# Substitutions at the interface between a nanobody and Ecdysone-induced gene 71Ea

The target is the Sophophora protein encoded by Ecdysone-induced gene 71Ea: MRLKTVLTIFFAISLTLVAGQDRDCDELARRCESCVRRLNNTIDRDLPLFNRECRQRTELSWRWRNVGRCELSKLNCLGWQSPMNCEDIAMRAGMERRRT

The starting binder is a nanobody (VHH): QVQLQESGGGLVQAGGSLRLSCTTSGFTFIPFVMSWFRQAPGEEREFVGAIQVFDGGTDYADSVKGRFTISRDNAKNTFYLQMNSLKTEDTAVYYCAASDKFGFRMVKESYYDYWGQGTQVTVSS

This is the structural model for those sequences.
């Protein structure tokens, strides 16, 4: 009884915390992907100028991987809408840090 | 050095329109976000609206939605605040600001490192 109750509470707490946070930001990204696909605007989807700028700004510290609009939206959501410079984005997106 | 310069302020009657301009110079990078803030006498500076430079997305304070429009010249270096249906409550010094940070709710003045000197807008009844 008590062991089953503890496991049930632990699962419920863990699922609630993860599902609530990750699901809200995952839902944002899913709606973003649907909208971006329907609009079919490659500049708005692929953000070529944004990615070129961030690649240049981080070239000494990070191996920049291009990020799309919907990934940026998700990263911002996961960070409680805290503004992100290029280095913050590289870190939150799990990009490879350059070795010197 | 980096400079932002507002222009187009002045005196206008309630219900009227006014267009503010913000010209940028001295940047060695392209800002990610440009915004307008305003400050009435004795009040804190408040967010008016912002534009995401690379995709054109806009965000507005509720008090100005539907009345104010932010846009940017395709030739770059200038962005605008078109103010319609002006009210006496819109009387303030208007500032433009720029940030090299990305965010969807760029509503806090601490998010911006580059500021103009301000232009006075006075709406009379």
């Amino acid at each position: 009884m008590r062991l089953k109750t503890v496991l049930t509470i632990f699962f419920a707490i863990s699922l609630t915390l993860v599902a609530g946070q990750d699901r809200d930001c995952d839902e944002l990204a899913r709606r973003c992907e649907s909208c971006v696909r329907r609009l079919n605007n490659t500049i708005d989807r692929d953000l070529p100028l944004f990615n070129r700028e961030c690649r240049q700004r981080t070239e000494l510290s990070w191996r920049w991987r291009n990020v799309g609009r919907c990934e940026l939206s998700k990263l911002n959501c996961l960070g409680w809408q805290s503004p992100m410079n290029c280095e913050d984005i590289a870190m939150r997106a799990g990009m490879e840090r350059r070795r010197t | 050095q980096v400079q932002l310069q507002e222009s187009g302020g002045g005196l206008v009657q309630a219900g009227g329109s006014l267009r503010l301009s913000c010209t940028t110079s001295g940047f060695t990078f392209i800002p990610f976000v440009m915004s307008w803030f305003r400050q009435a006498p004795g009040e804190e500076r408040e967010f008016v609206g912002a534009i995401q430079v690379f995709d054109g997305g806009t965000d507005y304070a509720d008090s100005v939605k539907g009345r104010f429009t932010i846009s940017r010249d395709n030739a770059k270096n200038t962005f605008y605040l078109q103010m319609n249906s002006l009210k006496t409550e819109d009387t303030a010094v208007y500032y433009c600001a720029a940030s090299d940070k990305f965010g969807f709710r760029m509503v806090k003045e601490s998010y911006y490192d580059y500021w103009g000197q301000g232009t006075q807008v006075t709406v009379s009844s």

The site combines target helices, bearing Phe50, Glu53, Arg57, Arg69, Leu72 and Asn76, with a target loop containing Pro83, Met84 and Asn85. Of the nanobody's three binding loops, CDR1 lies against target Arg57, CDR2 reaches target Phe50 and Arg69, and CDR3 spans target Leu72 and the loop.

All structures and binding outcomes here are computed rather than measured. Numbering is sequential along each chain, not by an antibody scheme, and residues belong to the binder unless marked as the target's. Each step modifies the baseline, the best design so far.

## Step 1: Phe29Glu and Phe32Ile

Replacing these two CDR1 rings is predicted to weaken binding greatly, and the variant has no reliable pose. In the baseline both rest on target Arg57, and Phe32 also meets target Phe50, Glu53, Cys54 and Cys86. Isoleucine may fill that space poorly, but its effect cannot be separated from the glutamate's.

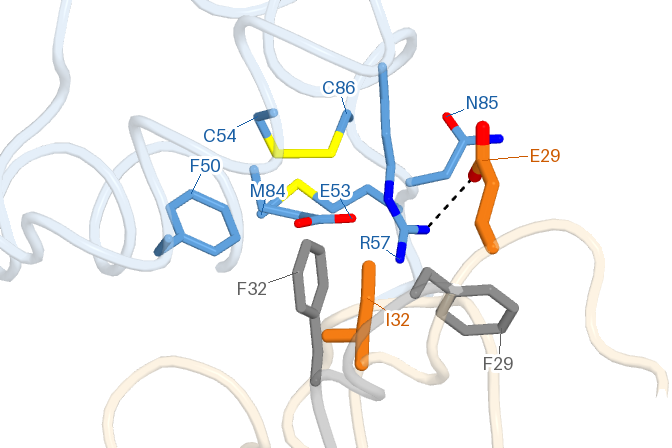
Phe32Ile and Phe29Glu near target Phe50 and Arg57, with old side chains gray, new ones orange and target residues blue. Only one of the repeated predictions is pictured each time, with dashes for its possible hydrogen bonds; some don't hold up in repeat predictions, and the text doesn't count them.

## Step 2: Asp55Lys and Phe104Thr

With lysine in CDR2 and threonine in CDR3, the modelled interaction gets weaker. Asp55 forms a salt bridge with target Arg69, whereas Lys55 brings two positive charges together. Thr104 gives up the ring's packing against target Ser73 and Asn76, and Met106 loses target Pro83. Both repulsion and lost packing probably contribute.

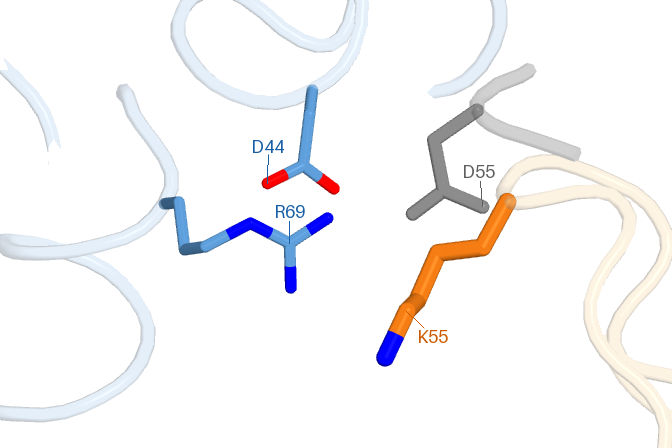
Asp55Lys with target Asp44 and Arg69.

## Step 3: Phe29Leu, Ile30Arg, Asp100Asn and Lys101Ser

These CDR1 and CDR3 substitutions underperform in silico. Positions 29 and 30 keep their contacts with target Arg57, which suggests that the cost lies in CDR3. Neutral Asn100 cannot retain the salt bridge to that arginine, and short Ser101 reaches target Pro83 but no longer Met84 or Asn85.

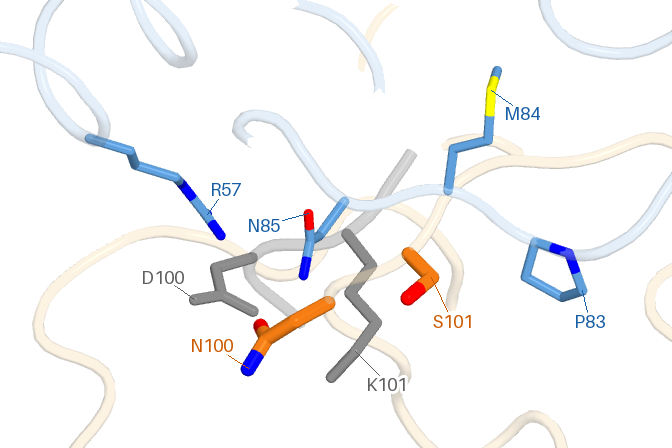
Lys101Ser and Asp100Asn with target Arg57, Pro83, Met84 and Asn85.

## Step 4: Lys101Tyr

Tyrosine at CDR3 position 101 leaves predicted binding about the same, so lysine stays. Both lie along target Pro83, Met84 and Asn85, suggesting that reach matters more here than charge.

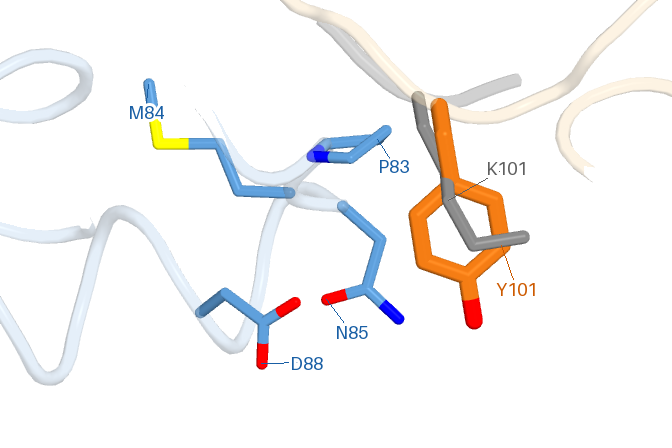
Lys101Tyr beside target Pro83, Met84 and Asn85.

## Step 5: Phe104Met and Tyr111Leu

Exchanging two CDR3 aromatics for methionine and leucine is strongly disfavored by the calculation. Phe104 ordinarily covers target Ser73 and Asn76, while Tyr111 leans on target Pro83. Rings often pack well against proline, but without a dependable pose the cause remains uncertain.

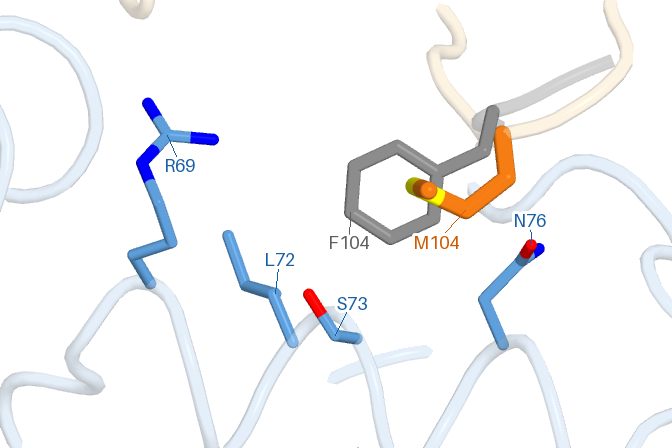
Phe104Met, overlaid on the earlier pose, near target Ser73 and Asn76.

## Step 6: Phe102Ile

Isoleucine at CDR3 position 102 is predicted to improve binding and enters the baseline. The backbone hydrogen bond with target Met84 persists, as does contact with target Leu72, while side-chain packing shifts from target Met84 to Phe50. A branched aliphatic group appears to suit this hydrophobic patch.

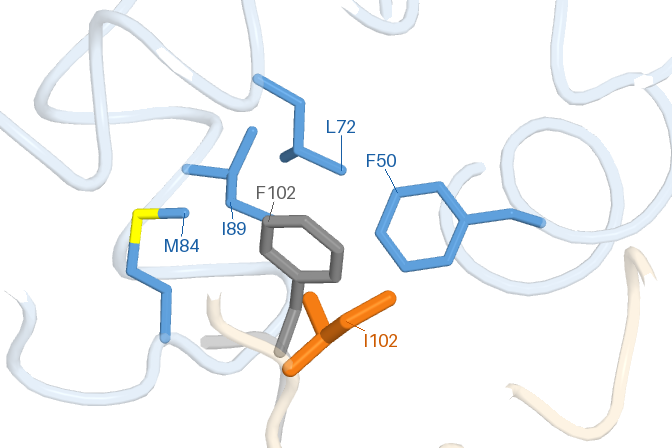
Phe102Ile among target Phe50, Leu72 and Met84.

## Step 7: Ile30Leu, Phe32Leu, Ile102Glu and Gly103Met

Together these CDR1 and CDR3 substitutions are predicted to impair binding severely, and no credible complex emerges. Glu102 would put a charge against target Phe50 and Leu72, while Leu32 removes a well-surrounded ring. Either could be costly, though neither is isolated.

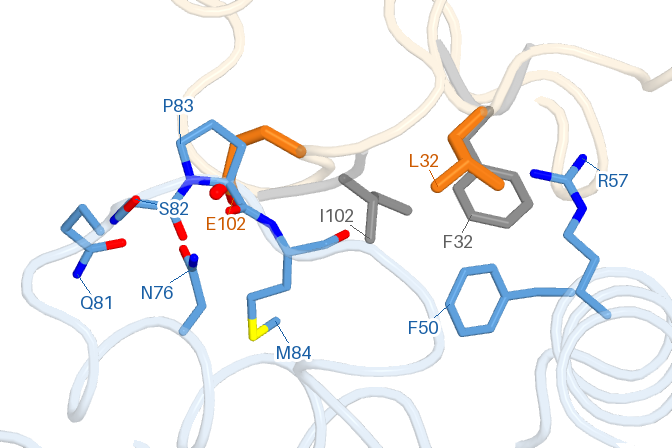
Phe32Leu and Ile102Glu, overlaid on the earlier pose, near target Phe50, Arg57 and Met84.

## Step 8: Phe32Asn, Asp55Glu, Gly103Arg and Tyr111Val

With these changes across all three loops, the modelled interaction gets much weaker and its geometry becomes uncertain. Asp55 has no consistent partner in this baseline. Likelier causes are the loss of rings against target Phe50 and Pro83, or crowding by Arg103 near target Asn76.

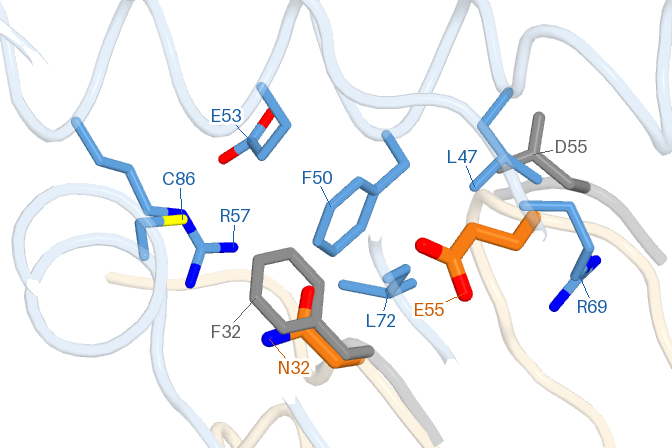
Phe32Asn and Asp55Glu, overlaid on the earlier pose, near target Phe50, Arg57 and Arg69.

## Step 9: Ile30Gln, Phe32Ile, Ile102Val and Tyr111Arg

This combination underperforms badly in silico and cannot be placed reliably on the target. It shrinks two side chains that touch target Phe50 and puts a charge where tyrosine meets target Pro83, plausibly eroding hydrophobic packing in several places.

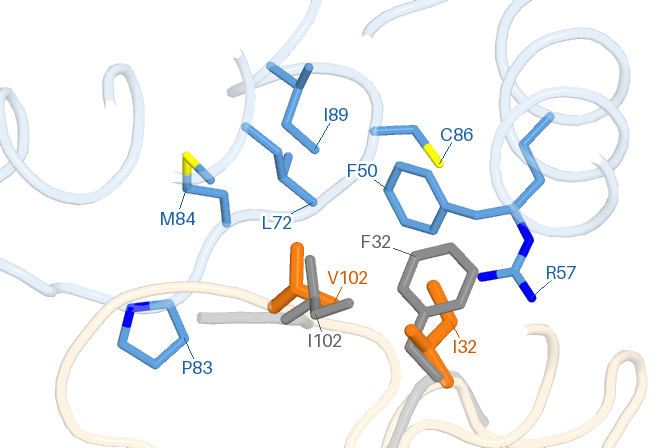
Ile102Val and Phe32Ile, overlaid on the earlier pose, near target Phe50, Leu72 and Cys86.

## Step 10: Lys101Tyr

On the Ile102 baseline, Lys101Tyr makes no appreciable difference to the calculation and is not retained. Tyrosine keeps the loop packing and adds a hydrogen bond to target Asn85, while Asp100 regains its salt bridge to target Arg57. Such polar contacts may only repay the cost of displacing water.

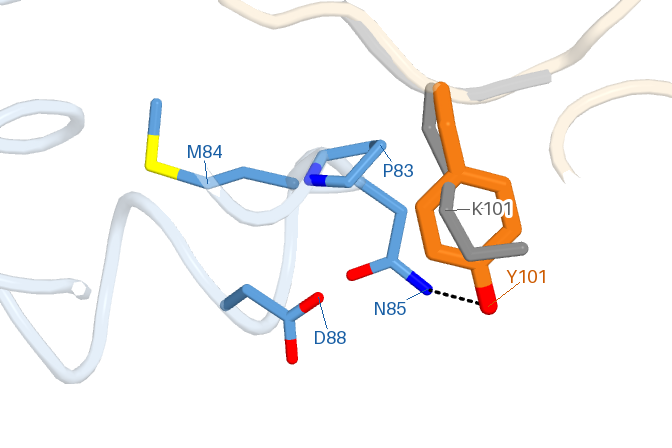
Lys101Tyr with target Pro83, Met84, Asn85 and Asp88.

## Step 11: Phe29Arg

Arginine at CDR1 position 29 is predicted to weaken binding sharply. Like phenylalanine it lies against target Arg57, but it brings a like charge. In CDR3, Phe104 loses its backbone hydrogen bond to target Asn76 and Met106 leaves target Pro83, so repulsion may be shifting the binder as a whole.

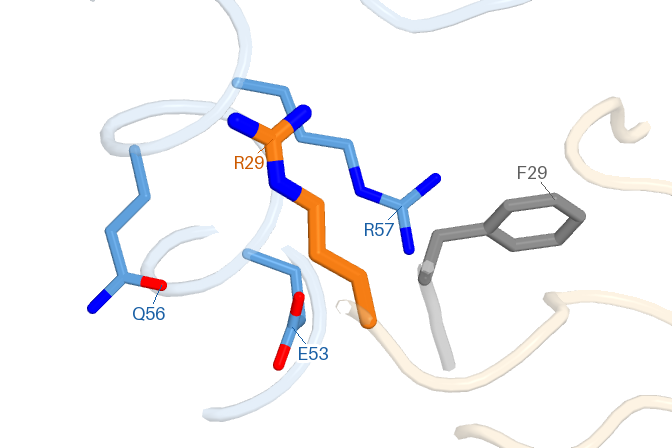
Phe29Arg beside target Glu53, Gln56 and Arg57.

## Step 12: Ile30Asp, Phe32Arg, Asp55Trp and Met106Gly

The calculation heavily disfavors these four substitutions and yields no trustworthy pose. Arg32 would carry positive charge into a largely nonpolar space beside target Arg57, and Gly106 has no side chain to offer target Pro83. The individual contributions are unknown.

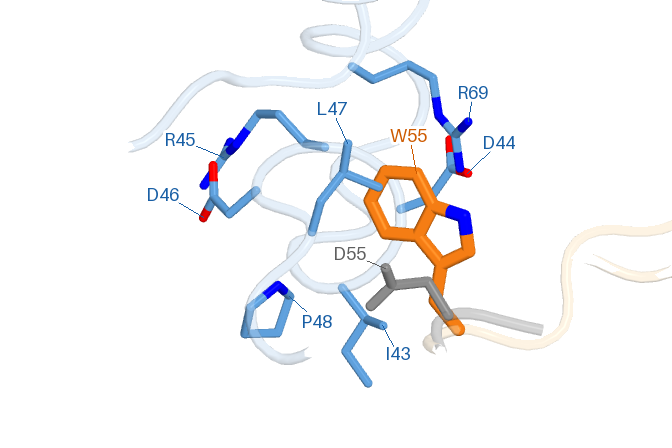
Asp55Trp, overlaid on the earlier pose, near target Asp44, Leu47 and Arg69.

## Step 13: Ile30Thr, Phe32Tyr, Asp100Gly and Phe104Ile

The modelled interaction gets far weaker with this set, leaving the new contacts unresolved. Asp100 only grazes the target in this baseline, and Ile30 bonds to target Arg57 through its backbone. Suspicion therefore falls more on the added hydroxyl at 32 or the branched side chain at 104, near target Asn76.

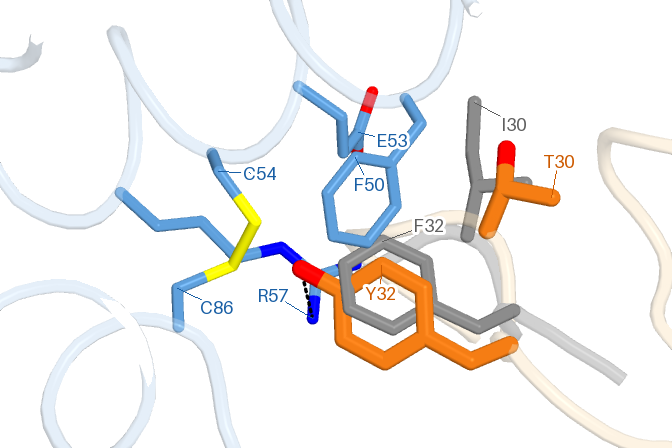
Phe32Tyr and Ile30Thr with target Phe50, Arg57 and Cys86.

## Step 14: Phe29Arg, Gly57Ser, Ile102Phe and Phe104Leu

These four substitutions outperform the baseline in silico, and all are carried forward. Leu104 trades packing on target Gln81 for Ser73 and Asn76 while keeping its backbone hydrogen bond. The restored Phe102 touches target Phe50, Leu72 and Met84 together, and Ser57 in CDR2 just brushes target Arg69.

Arg29 still sits beside target Arg57, an arrangement disfavored in step 11. Better CDR3 packing may compensate, but no single substitution can be credited. The effect of a residue can depend on the rest of the design.

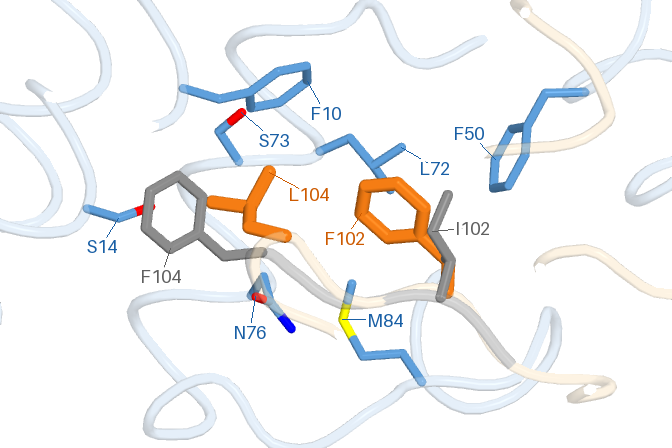
Ile102Phe and Phe104Leu, with the old binder overlaid on the new pose, near target Phe50, Leu72, Ser73 and Asn76.

## Step 15: Gly103Leu and Tyr111Met

This CDR3 pair is predicted to impair binding greatly. Leu103 presses against target Asn76, Gln81 and Pro83, where glycine makes little contact, and Met111 still meets target Pro83. However, Phe102 loses its packing on target Met84, and Leu104 on target Asn76. Bulk at 103 may displace its neighbors.

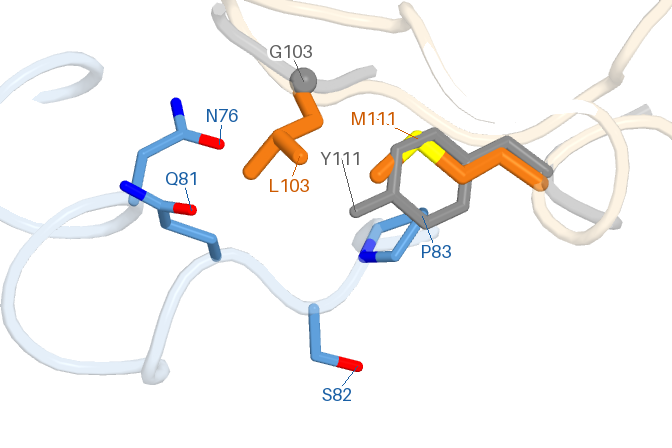
Gly103Leu and Tyr111Met with target Asn76, Gln81 and Pro83.

## Step 16: Ile30Pro and Phe102Trp

Proline in CDR1 and tryptophan in CDR3 are together predicted to strengthen binding, giving a new baseline. Trp102 keeps phenylalanine's contacts and extends to target Ser73 and Asn76, taking over that packing from Leu104. Pro30 preserves the backbone hydrogen bond to target Arg57, while Arg29 gains a salt bridge with target Glu53 and a hydrogen bond to target Gln56. The larger ring may fill the site better, and proline may steady CDR1, but their shares cannot be separated.

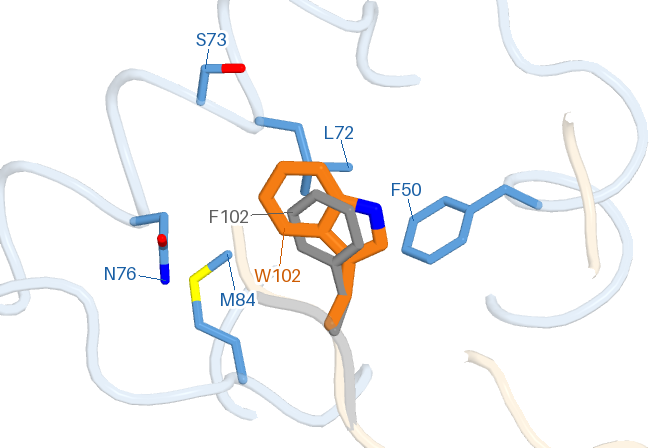
Phe102Trp among target Phe50, Leu72, Ser73, Asn76 and Met84.

## Step 17: Phe54His, Asp55Leu, Ser57Ala and Tyr111Phe

Changing three CDR2 residues along with Tyr111 makes the modelled interaction much weaker. His54 and Phe111 keep their predecessors' partners. Leu55 gains target Phe50 but forfeits the salt bridge to target Arg69, which this baseline has recovered. Trp102 also loses target Ser73, and Met106 target Pro83. New packing by Arg29 and Arg105 apparently cannot compensate.

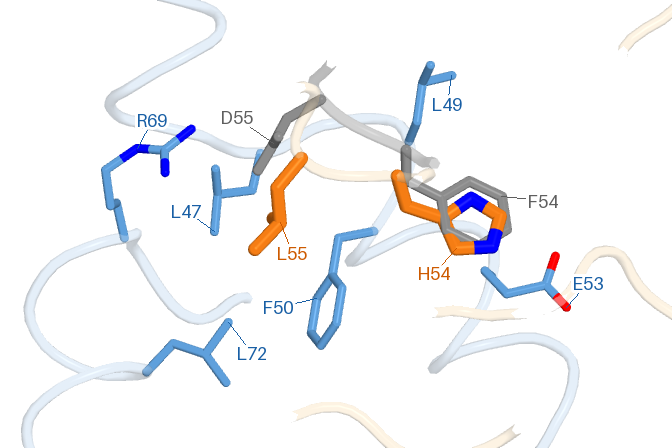
Phe54His and Asp55Leu with target Leu47, Leu49, Phe50 and Arg69.

## Step 18: Phe32Tyr and Gly103Leu

Enlarging positions 32 and 103 is strongly disfavored by the calculation. Tyr32 forms a hydrogen bond to the backbone of target Cys86 but loses target Phe50, Glu53 and Cys54. Leu103 rests on target Pro83, while Phe54, Asp55 and Trp102 each shed some packing. The hydroxyl, the leucine or both may push the surfaces out of register.

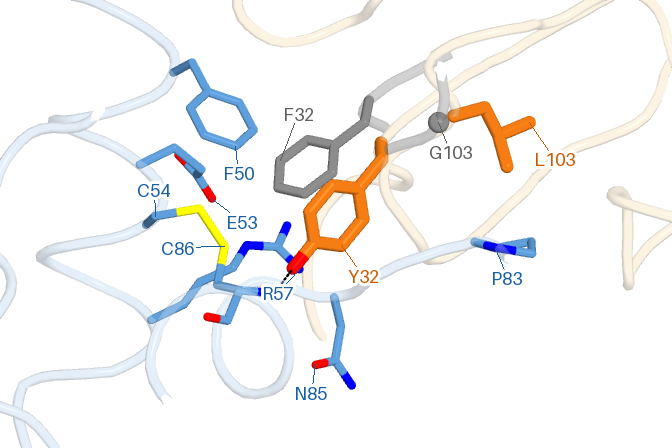
Phe32Tyr and Gly103Leu with target Phe50, Arg57, Pro83 and Cys86.

## Step 19: Phe54Trp and Tyr111Thr

Tryptophan in CDR2 with threonine in CDR3 underperforms in silico. Trp54 still covers target Leu49, Phe50 and Glu53, Thr111 still meets target Pro83, and Leu104 even regains packing on target Ser73 and Asn76. The contacts do not explain the decline.

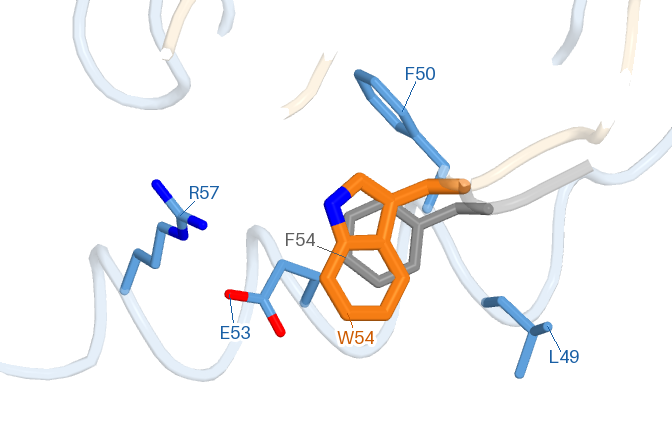
Phe54Trp beside target Leu49, Phe50 and Glu53.

## The resulting design and what the target favors

The best design is the baseline from step 16: QVQLQESGGGLVQAGGSLRLSCTTSGFTRPPFVMSWFRQAPGEEREFVGAIQVFDGSTDYADSVKGRFTISRDNAKNTFYLQMNSLKTEDTAVYYCAASDKWGLRMVKESYYDYWGQGTQVTVSS

It differs from the start by Phe29Arg, Ile30Pro, Gly57Ser, Phe102Trp and Phe104Leu. It far outperforms the starting nanobody in silico, and its interface is predicted with confidence.

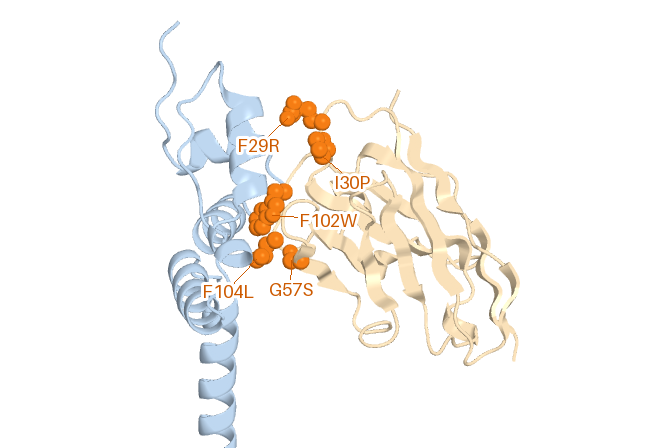
The final complex, with the target pale blue, the binder pale orange and side chains that differ from the start as orange spheres.

The predictions favor a hydrophobic center around target Phe50, built from Phe32, Phe54 and residue 102. Every variant lacking Phe32 fares far worse, although that position is never changed alone. Position 102 accepts isoleucine, phenylalanine or tryptophan, each keeping the backbone hydrogen bond with target Met84, and tryptophan reaches furthest across the site.

Along the target loop, the calculations favor a long side chain at 101, either lysine or tyrosine, with Met106 and Tyr111 against target Pro83. Glycine at 103 and leucine at 104 suit the region near target Asn76. At the edges, the favored design pairs Asp55 with target Arg69 and the backbone of Pro30 with target Arg57. Arg29 can engage target Glu53 and Gln56, but it is disfavored when introduced alone.

The combined substitutions suggest avoiding replacement of Phe32 or Tyr111, charge at 102, bulk at 103 and positive charge at 55. An added contact is not enough to improve predicted binding, particularly when neighboring residues lose theirs.